Designing a minibinder for nascent polypeptide-associated complex protein

The target is nascent polypeptide-associated complex protein, possibly a single domain of it.

Target sequence: MRSMPGMDPKKVQQMMKQLNMNIEEIPAERVIIETKTKKLVIQNPEVMVTKMMGKDVYQVTGSVSEQFATSEDDIRLVMEQTGKDRETVAKKLEELSNDLARAIIELKEEEKRK

Starting binder sequence: GKALRELRKFLAKKLGKEGAEGISEEDVEAFIVMIAKEFKEESEESLIAFPSYINQVMFLLKKKDYKALEELIKSA

Backbone model:
Amino acid sequence: MRSMPGMDPKKVQQMMKQLNMNIEEIPAERVIIETKTKKLVIQNPEVMVTKMMGKDVYQVTGSVSEQFATSEDDIRLVMEQTGKDRETVAKKLEELSNDLARAIIELKEEEKRK
Amino acid sequence: GKALRELRKFLAKKLGKEGAEGISEEDVEAFIVMIAKEFKEESEESLIAFPSYINQVMFLLKKKDYKALEELIKSA
Repeated sequence: MRSMPGMDPKKVQQMMKQLNMNIEEIPAERVIIETKTKKLVIQNPEVMVTKMMGKDVYQVTGSVSEQFATSEDDIRLVMEQTGKDRETVAKKLEELSNDLARAIIELKEEEKRK
Repeated sequence: GKALRELRKFLAKKLGKEGAEGISEEDVEAFIVMIAKEFKEESEESLIAFPSYINQVMFLLKKKDYKALEELIKSA
């Protein structure tokens, strides 16, 4: 008879550890899914993981907001106009929500013009 | 796969006998442990589908979304 388990919860957890199984909620504050064109941000998500048979399955639930990623073309343009390196330009554009004109102006005001 | 079919049968039986609200996380975990022991002794059947189904069931139980849980169990 396999349909009625009578095990107490502590024994079940011990056996799960012996079988390398884990079913748990992850107390995440946010989940960020980064794609080529945007970030999908889920604040206060519910995150569950099931680990068994050598696989990890994550389930994420919550309200998704979108933030658009900075394009490589925009980064290159600002680098050409300001003379700044890629990392500096990418950070500035992220701070300014991809406002190219403001990024160029602000980076040039930092005493570097290219 | 056999493990997935056995879990579906267990949940369908519980649903018919006690309703979705009668299905507890503890009962499902205990059943999964029991069937995983059989699965470990046999060759792997569905390395993704079985954990994915477990995740869906446990998520809906945790949310107490019994209508969605009932629909999940009834879908073939």

All structures and binding outcomes here are computed predictions, and none is an experimental measurement.

Round 1. What happens when P51M replaces a proline in the binder's third helix? Prediction: the substitution is expected to reduce affinity. Neither the starting design nor the variant has a reliably modelled position on the target, so there are no contacts to explain the difference. The starting design remains the best design so far.

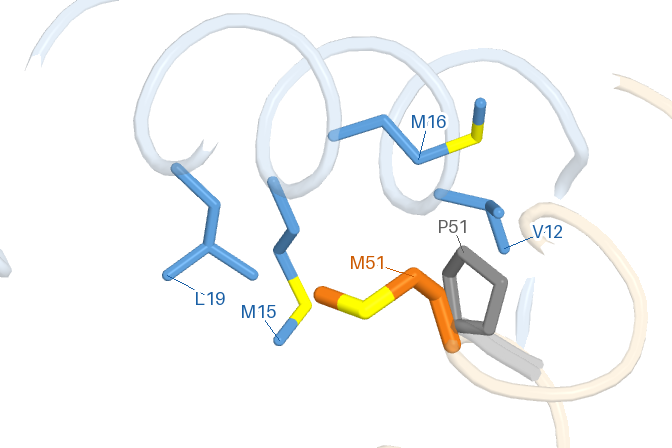
P51M, with the old binder overlaid on the new pose, shows the old side chain in gray, the new one in orange and target residues V12, M15, M16 and L19 in blue. These views use one predicted model apiece and draw its polar contacts as dashes; the description keeps to bonds found in a majority of the models.

Round 2. How does M34Y, in the binder's second helix, compare with the starting design? Prediction: affinity is expected to stay about the same. The tyrosine rests against target M4, whereas the original methionine had no dependable placement. This contact near the end of the target chain appears to be worth little, and M34 stays.

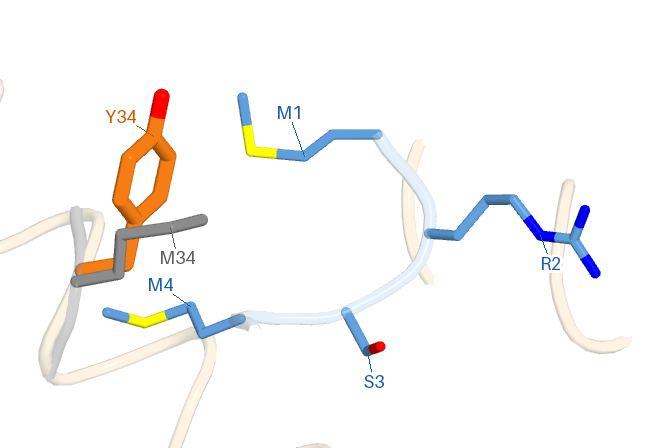
M34Y is shown with target residues M1, R2, S3 and M4.

Round 3. What does the larger, branched side chain of A30I do in the same helix? Prediction: it is expected to lower affinity. Isoleucine generally suits a helix less well than alanine, but with the binding arrangement uncertain both before and after, the cause remains open. The binder keeps A30.

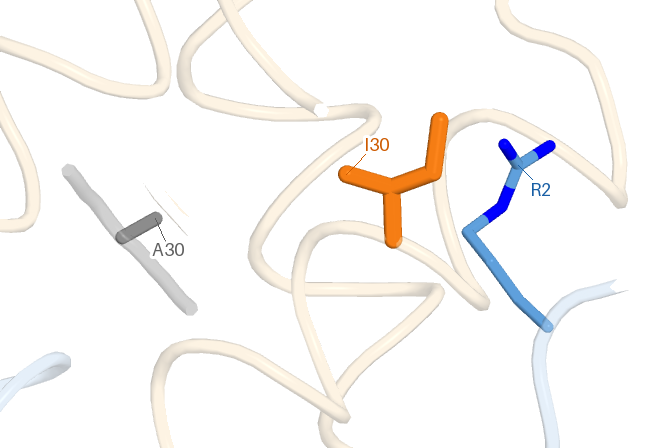
A30I appears near target R2, with the old binder overlaid on the new pose.

Round 4. What comes of E29K/K37L/F59L, which alters the second and third helices together? Prediction: the combination is expected to enhance affinity. The binder now takes up a defined position. In its second helix, K29 lies against target M16, and L37 against target M15 and L19. In its third helix, L59 meets E46 and M48 on a target strand. The leucines plausibly supply nonpolar surface that fits these methionine-rich patches, though this round cannot divide the credit among the substitutions. All three are carried forward in the best design so far.

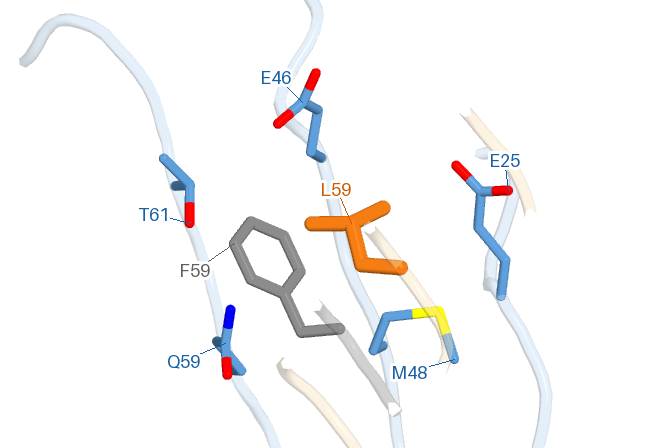
F59L is shown with target residues E25, E46, M48, Q59 and T61.

Round 5. What if L37S puts a small polar residue in place of one of those leucines? Prediction: a reduction in affinity is expected. Binder L37 covered target M15 and L19, and with serine the complex is no longer modelled with confidence. Serine is probably too short and polar to bury that greasy helical surface, which suggests that the leucine does useful work. L37 is retained.

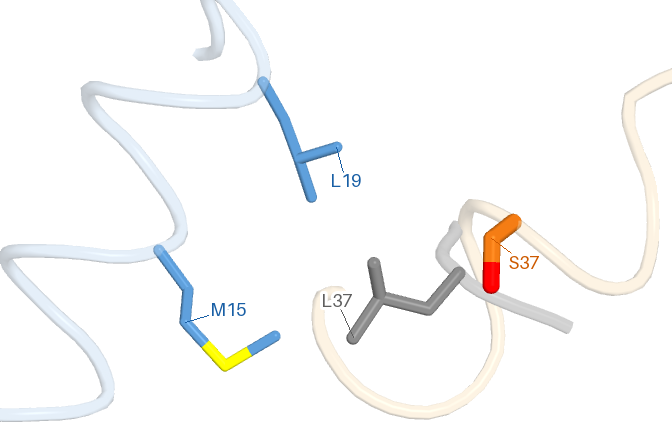
L37S is shown with target residues M15 and L19.

Round 6. How does the best design so far respond to an aromatic ring at P51F? Prediction: the substitution is expected to reduce affinity sharply. Binder P51 sat against target T50, M52 and V57, while the phenylalanine variant has no trustworthy placement. A broad, rigid ring may fit poorly against these strands, however hydrophobic it is. The proline stays.

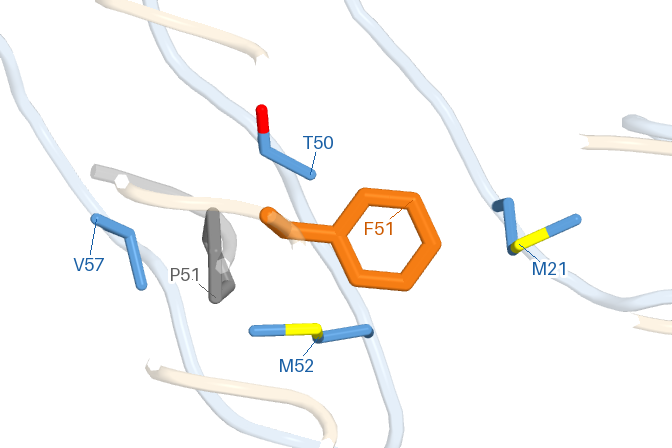
P51F is shown with target residues M21, T50, M52 and V57.

Round 7. What follows from I32P/E42Q/P51N, spanning both helices and the loop between them? Prediction: affinity is expected to fall steeply. Binder I32 only grazed target M21, I23 and M52, binder E42 brushed target M53, and binder P51 lay on target T50, M52 and V57. The variant has no clear binding arrangement. A proline inside the second helix could disrupt its backbone hydrogen bonds, and asparagine could be too polar for position 51, but neither effect is isolated. The set is dropped.

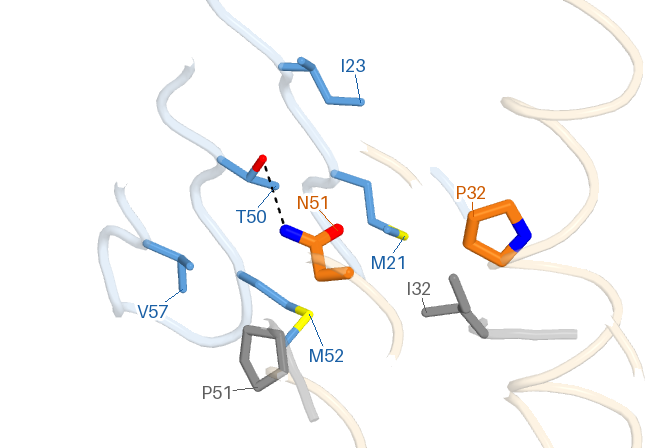
P51N and I32P are shown with target residues M21, I23, T50, M52 and V57.

Round 8. Where do the chemically conservative substitutions F31Y/F39Y/K62R lead? Prediction: together they are expected to reduce affinity greatly. Binder F31 and F39 had no consistent contact with the target, whereas binder K62 lay against target E25 and M48. The variant cannot be placed with confidence. The added hydroxyls might disturb the binder's own packing, or arginine might fit less well than lysine, and the contacts cannot tell these apart. None is kept.

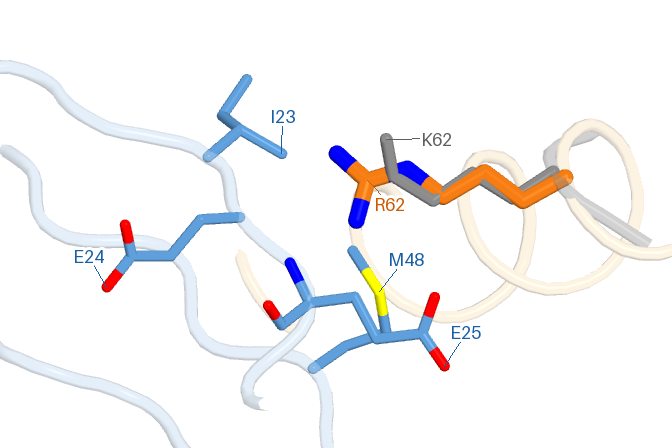
K62R is shown with target I23, E24, E25 and M48, the variant overlaid on the earlier design's pose.

Round 9. What is the effect of trading a polar residue for a nonpolar one with N55V, in the third helix? Prediction: a large loss of affinity is expected. Binder N55 nestles against target M48, V49 and Q59, and it forms hydrogen bonds with the backbone of target T50 and V57 as well as with the T50 side chain. Valine has no side-chain donor or acceptor, and the modelled binding position becomes unreliable. The asparagine's amide probably anchors the helix to the target's strands, and it stays.

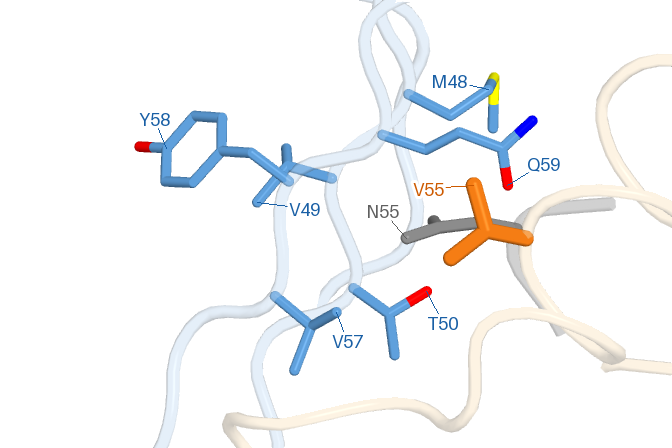
N55V is shown with target M48, V49, T50, V57, Y58 and Q59, the variant overlaid on the earlier design's pose.

Round 10. How does E26Y fare near the start of the second helix? Prediction: it is expected to weaken affinity considerably. Binder E26 rested on target P9, but no dependable complex emerges with tyrosine. The ring may be too bulky here, although one lost contact hardly explains so large an effect. E26 is kept.

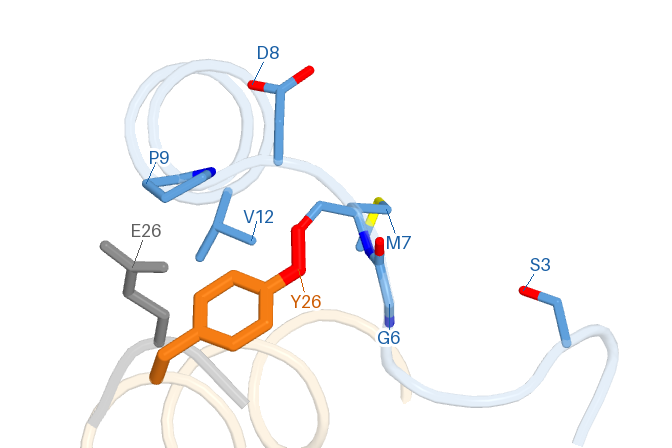
E26Y is shown with target residues S3, G6, M7, D8, P9 and V12.

Round 11. What does reversing a charge with E42R do in the binder's loop? Prediction: affinity is expected to be much reduced. Binder E42 made only glancing contact with target M53, yet arginine leaves the binder without a well-defined position. The contacts do not account for this. One possibility is that added positive charge is unwelcome near the target's K51 and K55. The glutamate remains.

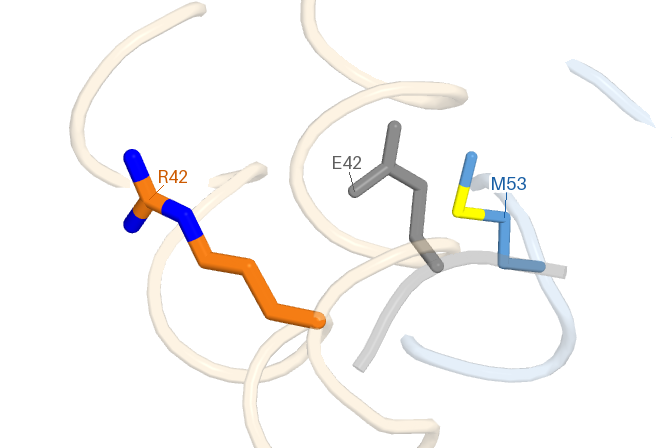
E42R is shown with target M53, the variant overlaid on the earlier design's pose.

Round 12. What happens when M58F places a ring in the third helix? Prediction: the substitution is expected to enhance affinity. Both the old methionine and the new phenylalanine press against target I23, so the partner is unchanged. The flatter, less flexible side chain may cover that isoleucine more effectively. F58 joins the best design so far.

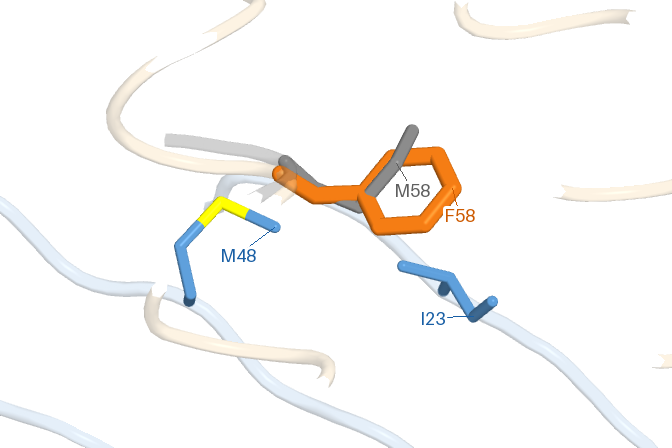
M58F is shown with target residues I23 and M48.

Round 13. What does M34E bring by adding a negative charge to the second helix? Prediction: essentially no change in affinity is expected. Binder M34 lay on target M4, and the glutamate only skims target R2 and M4. Since tyrosine also made little difference in round 2, this position seems to be a tolerant edge of the interface. M34 stays.

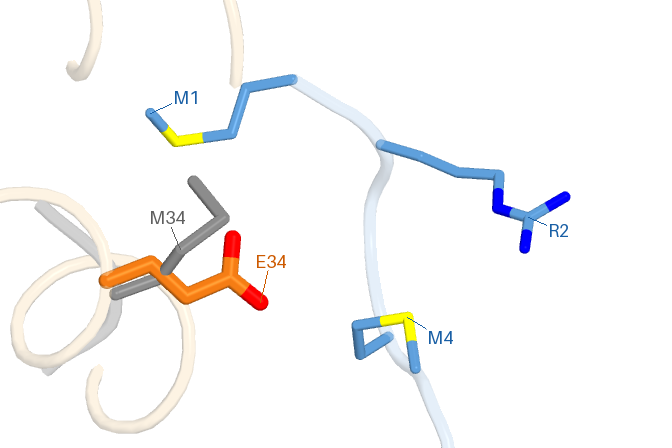
M34E is shown with target residues M1, R2 and M4.

Round 14. How does the design respond to V33L/S46A/L47F, spread over the second and third helices? Prediction: the set is expected to reduce affinity substantially. Binder V33 sat on target M15. Binder S46 lightly touched target M53 and K55, and binder L47 did the same with target K55 and V57. The variant has no reliable placement. The larger residues at 33 and 47 could crowd the interface, but no single substitution can be blamed, and all are discarded.

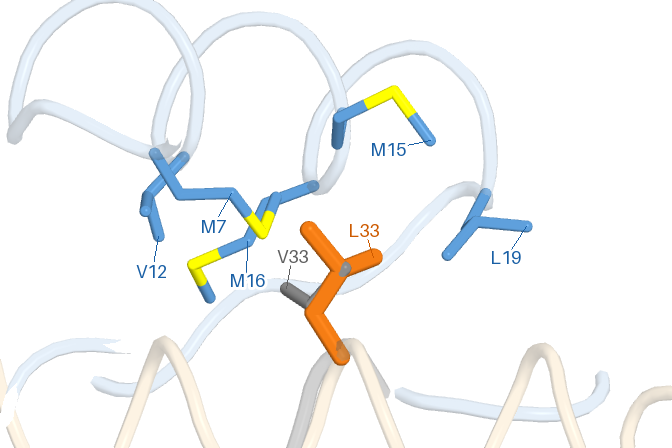
V33L is shown with target M7, V12, M15, M16 and L19, the variant overlaid on the earlier design's pose.

Round 15. What does P51M do in a binder that now carries E29K/K37L/M58F/F59L? Prediction: it is expected to enhance affinity greatly. Binder M51 keeps the proline's contacts with target T50, M52 and V57 and extends to target K51, K55 and D56. Nearby, binder E44 gains contact and a salt bridge with target K55. A long, flexible methionine can plausibly follow the strand surface where the rigid phenylalanine of round 6 could not. The same substitution was unfavorable in round 1, so its benefit seems to depend on the other changes having established a binding position. M51 becomes part of the best design so far.

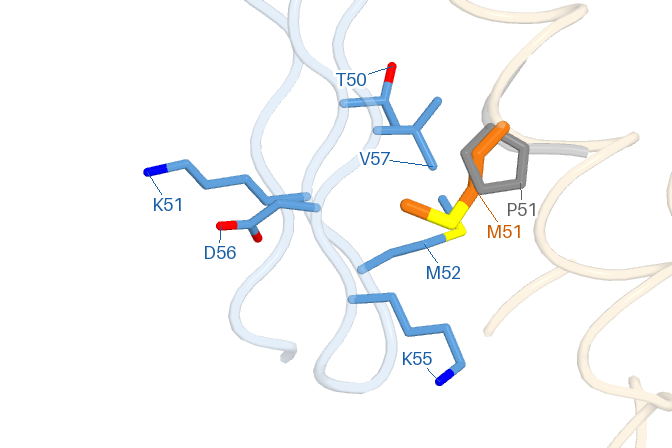
P51M is shown with target residues T50, K51, M52, K55, D56 and V57.

Round 16. What results when E26N puts a neutral amide in the second helix? Prediction: expected affinity is about level with the best design so far. Binder N26 preserves the contact with target P9 and adds a hydrogen bond to the backbone of target M7, while binder M34 picks up target R2. An exposed hydrogen bond may gain little because it replaces one with water. Taken with round 10, this suggests that modest size matters more here than charge. E26 is retained.

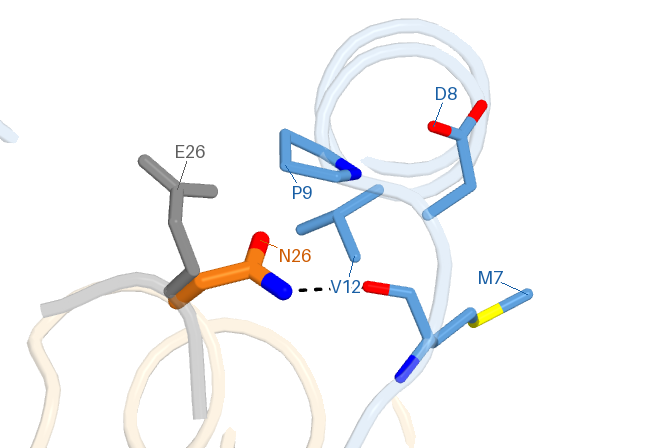
E26N is shown with target residues M7, D8, P9 and V12.

Round 17. How does the long, charged side chain of N55R behave in the third helix? Prediction: it is expected to cut affinity severely. Binder N55 made hydrogen bonds to target T50 and V57 while fitting against target M48, V49 and Q59, and with arginine the modelled complex becomes uncertain. Arginine can donate hydrogen bonds but cannot reproduce a short amide that both donates and accepts. Together with the valine of round 9, this points to a need for precise geometry as well as polarity. N55 stays.

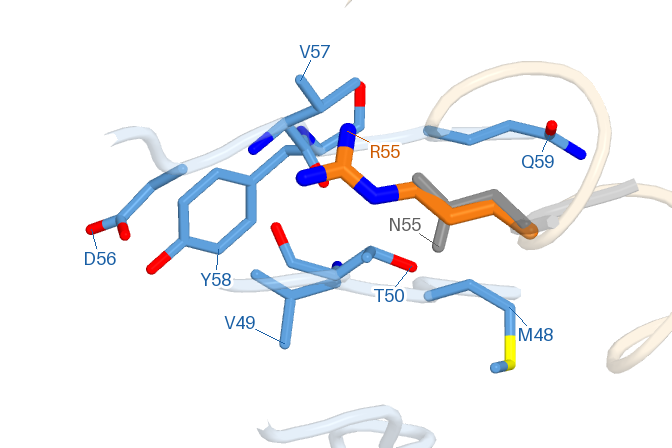
N55R is shown with target M48, V49, T50, D56, V57, Y58 and Q59, the variant overlaid on the earlier design's pose.

Round 18. What does K29L do by exchanging a charge for a hydrophobic side chain in the second helix? Prediction: affinity is expected to remain much as it was. Binder L29 touches target M16, as the lysine did, and also reaches target V12, but binder A36 loses its contact with target M21. The gain and loss may cancel, and lysine's hydrocarbon stem may already serve target M16 well enough. K29 is kept.

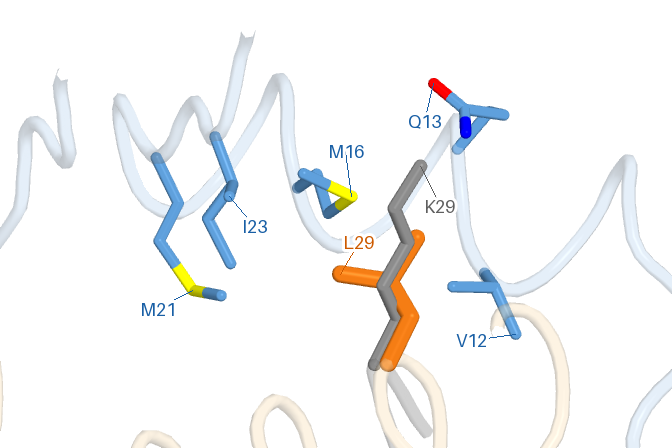
K29L is shown with target residues V12, Q13, M16, M21 and I23.

The best design overall comes from round 15 and carries E29K/K37L/P51M/M58F/F59L. It has a confidently modelled interface and is expected to bind with far greater affinity than the starting design.

Final binder sequence: GKALRELRKFLAKKLGKEGAEGISEEDVKAFIVMIALEFKEESEESLIAFMSYINQVFLLLKKKDYKALEELIKSA

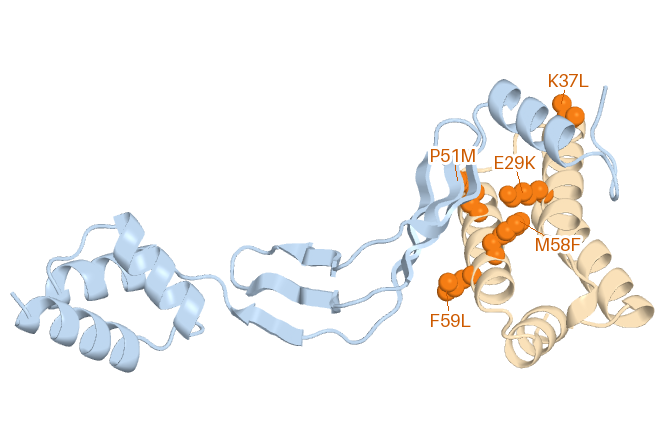
The whole final complex shows the target in pale blue and the binder in pale orange, with side chains that differ from the start as orange spheres.

The predictions favor a binder that covers the target's methionine-rich surfaces with well-fitted nonpolar side chains. From the binder's second helix, V33 and L37 cover target M15, M16 and L19, and A36 meets target M21. Position 37 favors leucine over a small polar residue, while position 29 accepts lysine or leucine against target M16.

The binder's third helix carries the contact with the target's strands. The predictions favor flexible methionine at binder position 51 once the rest of the interface is in place, phenylalanine at 58 against target I23, and above all the compact amide of N55, hydrogen-bonded to target T50 and V57. Around these, binder L47, F50, I54, L59 and K62 add packing, and salt bridges join binder E44 to target K55 and binder K63 to target E46, though none of these residues was tested alone.

Binder position 34 appears permissive, and 26 takes glutamate or asparagine. The predictions argue against rings at binder positions 26 and 51, serine at 37, arginine at 42, and valine or arginine at 55. Extra hydrophobic bulk is favored only where its shape suits the target.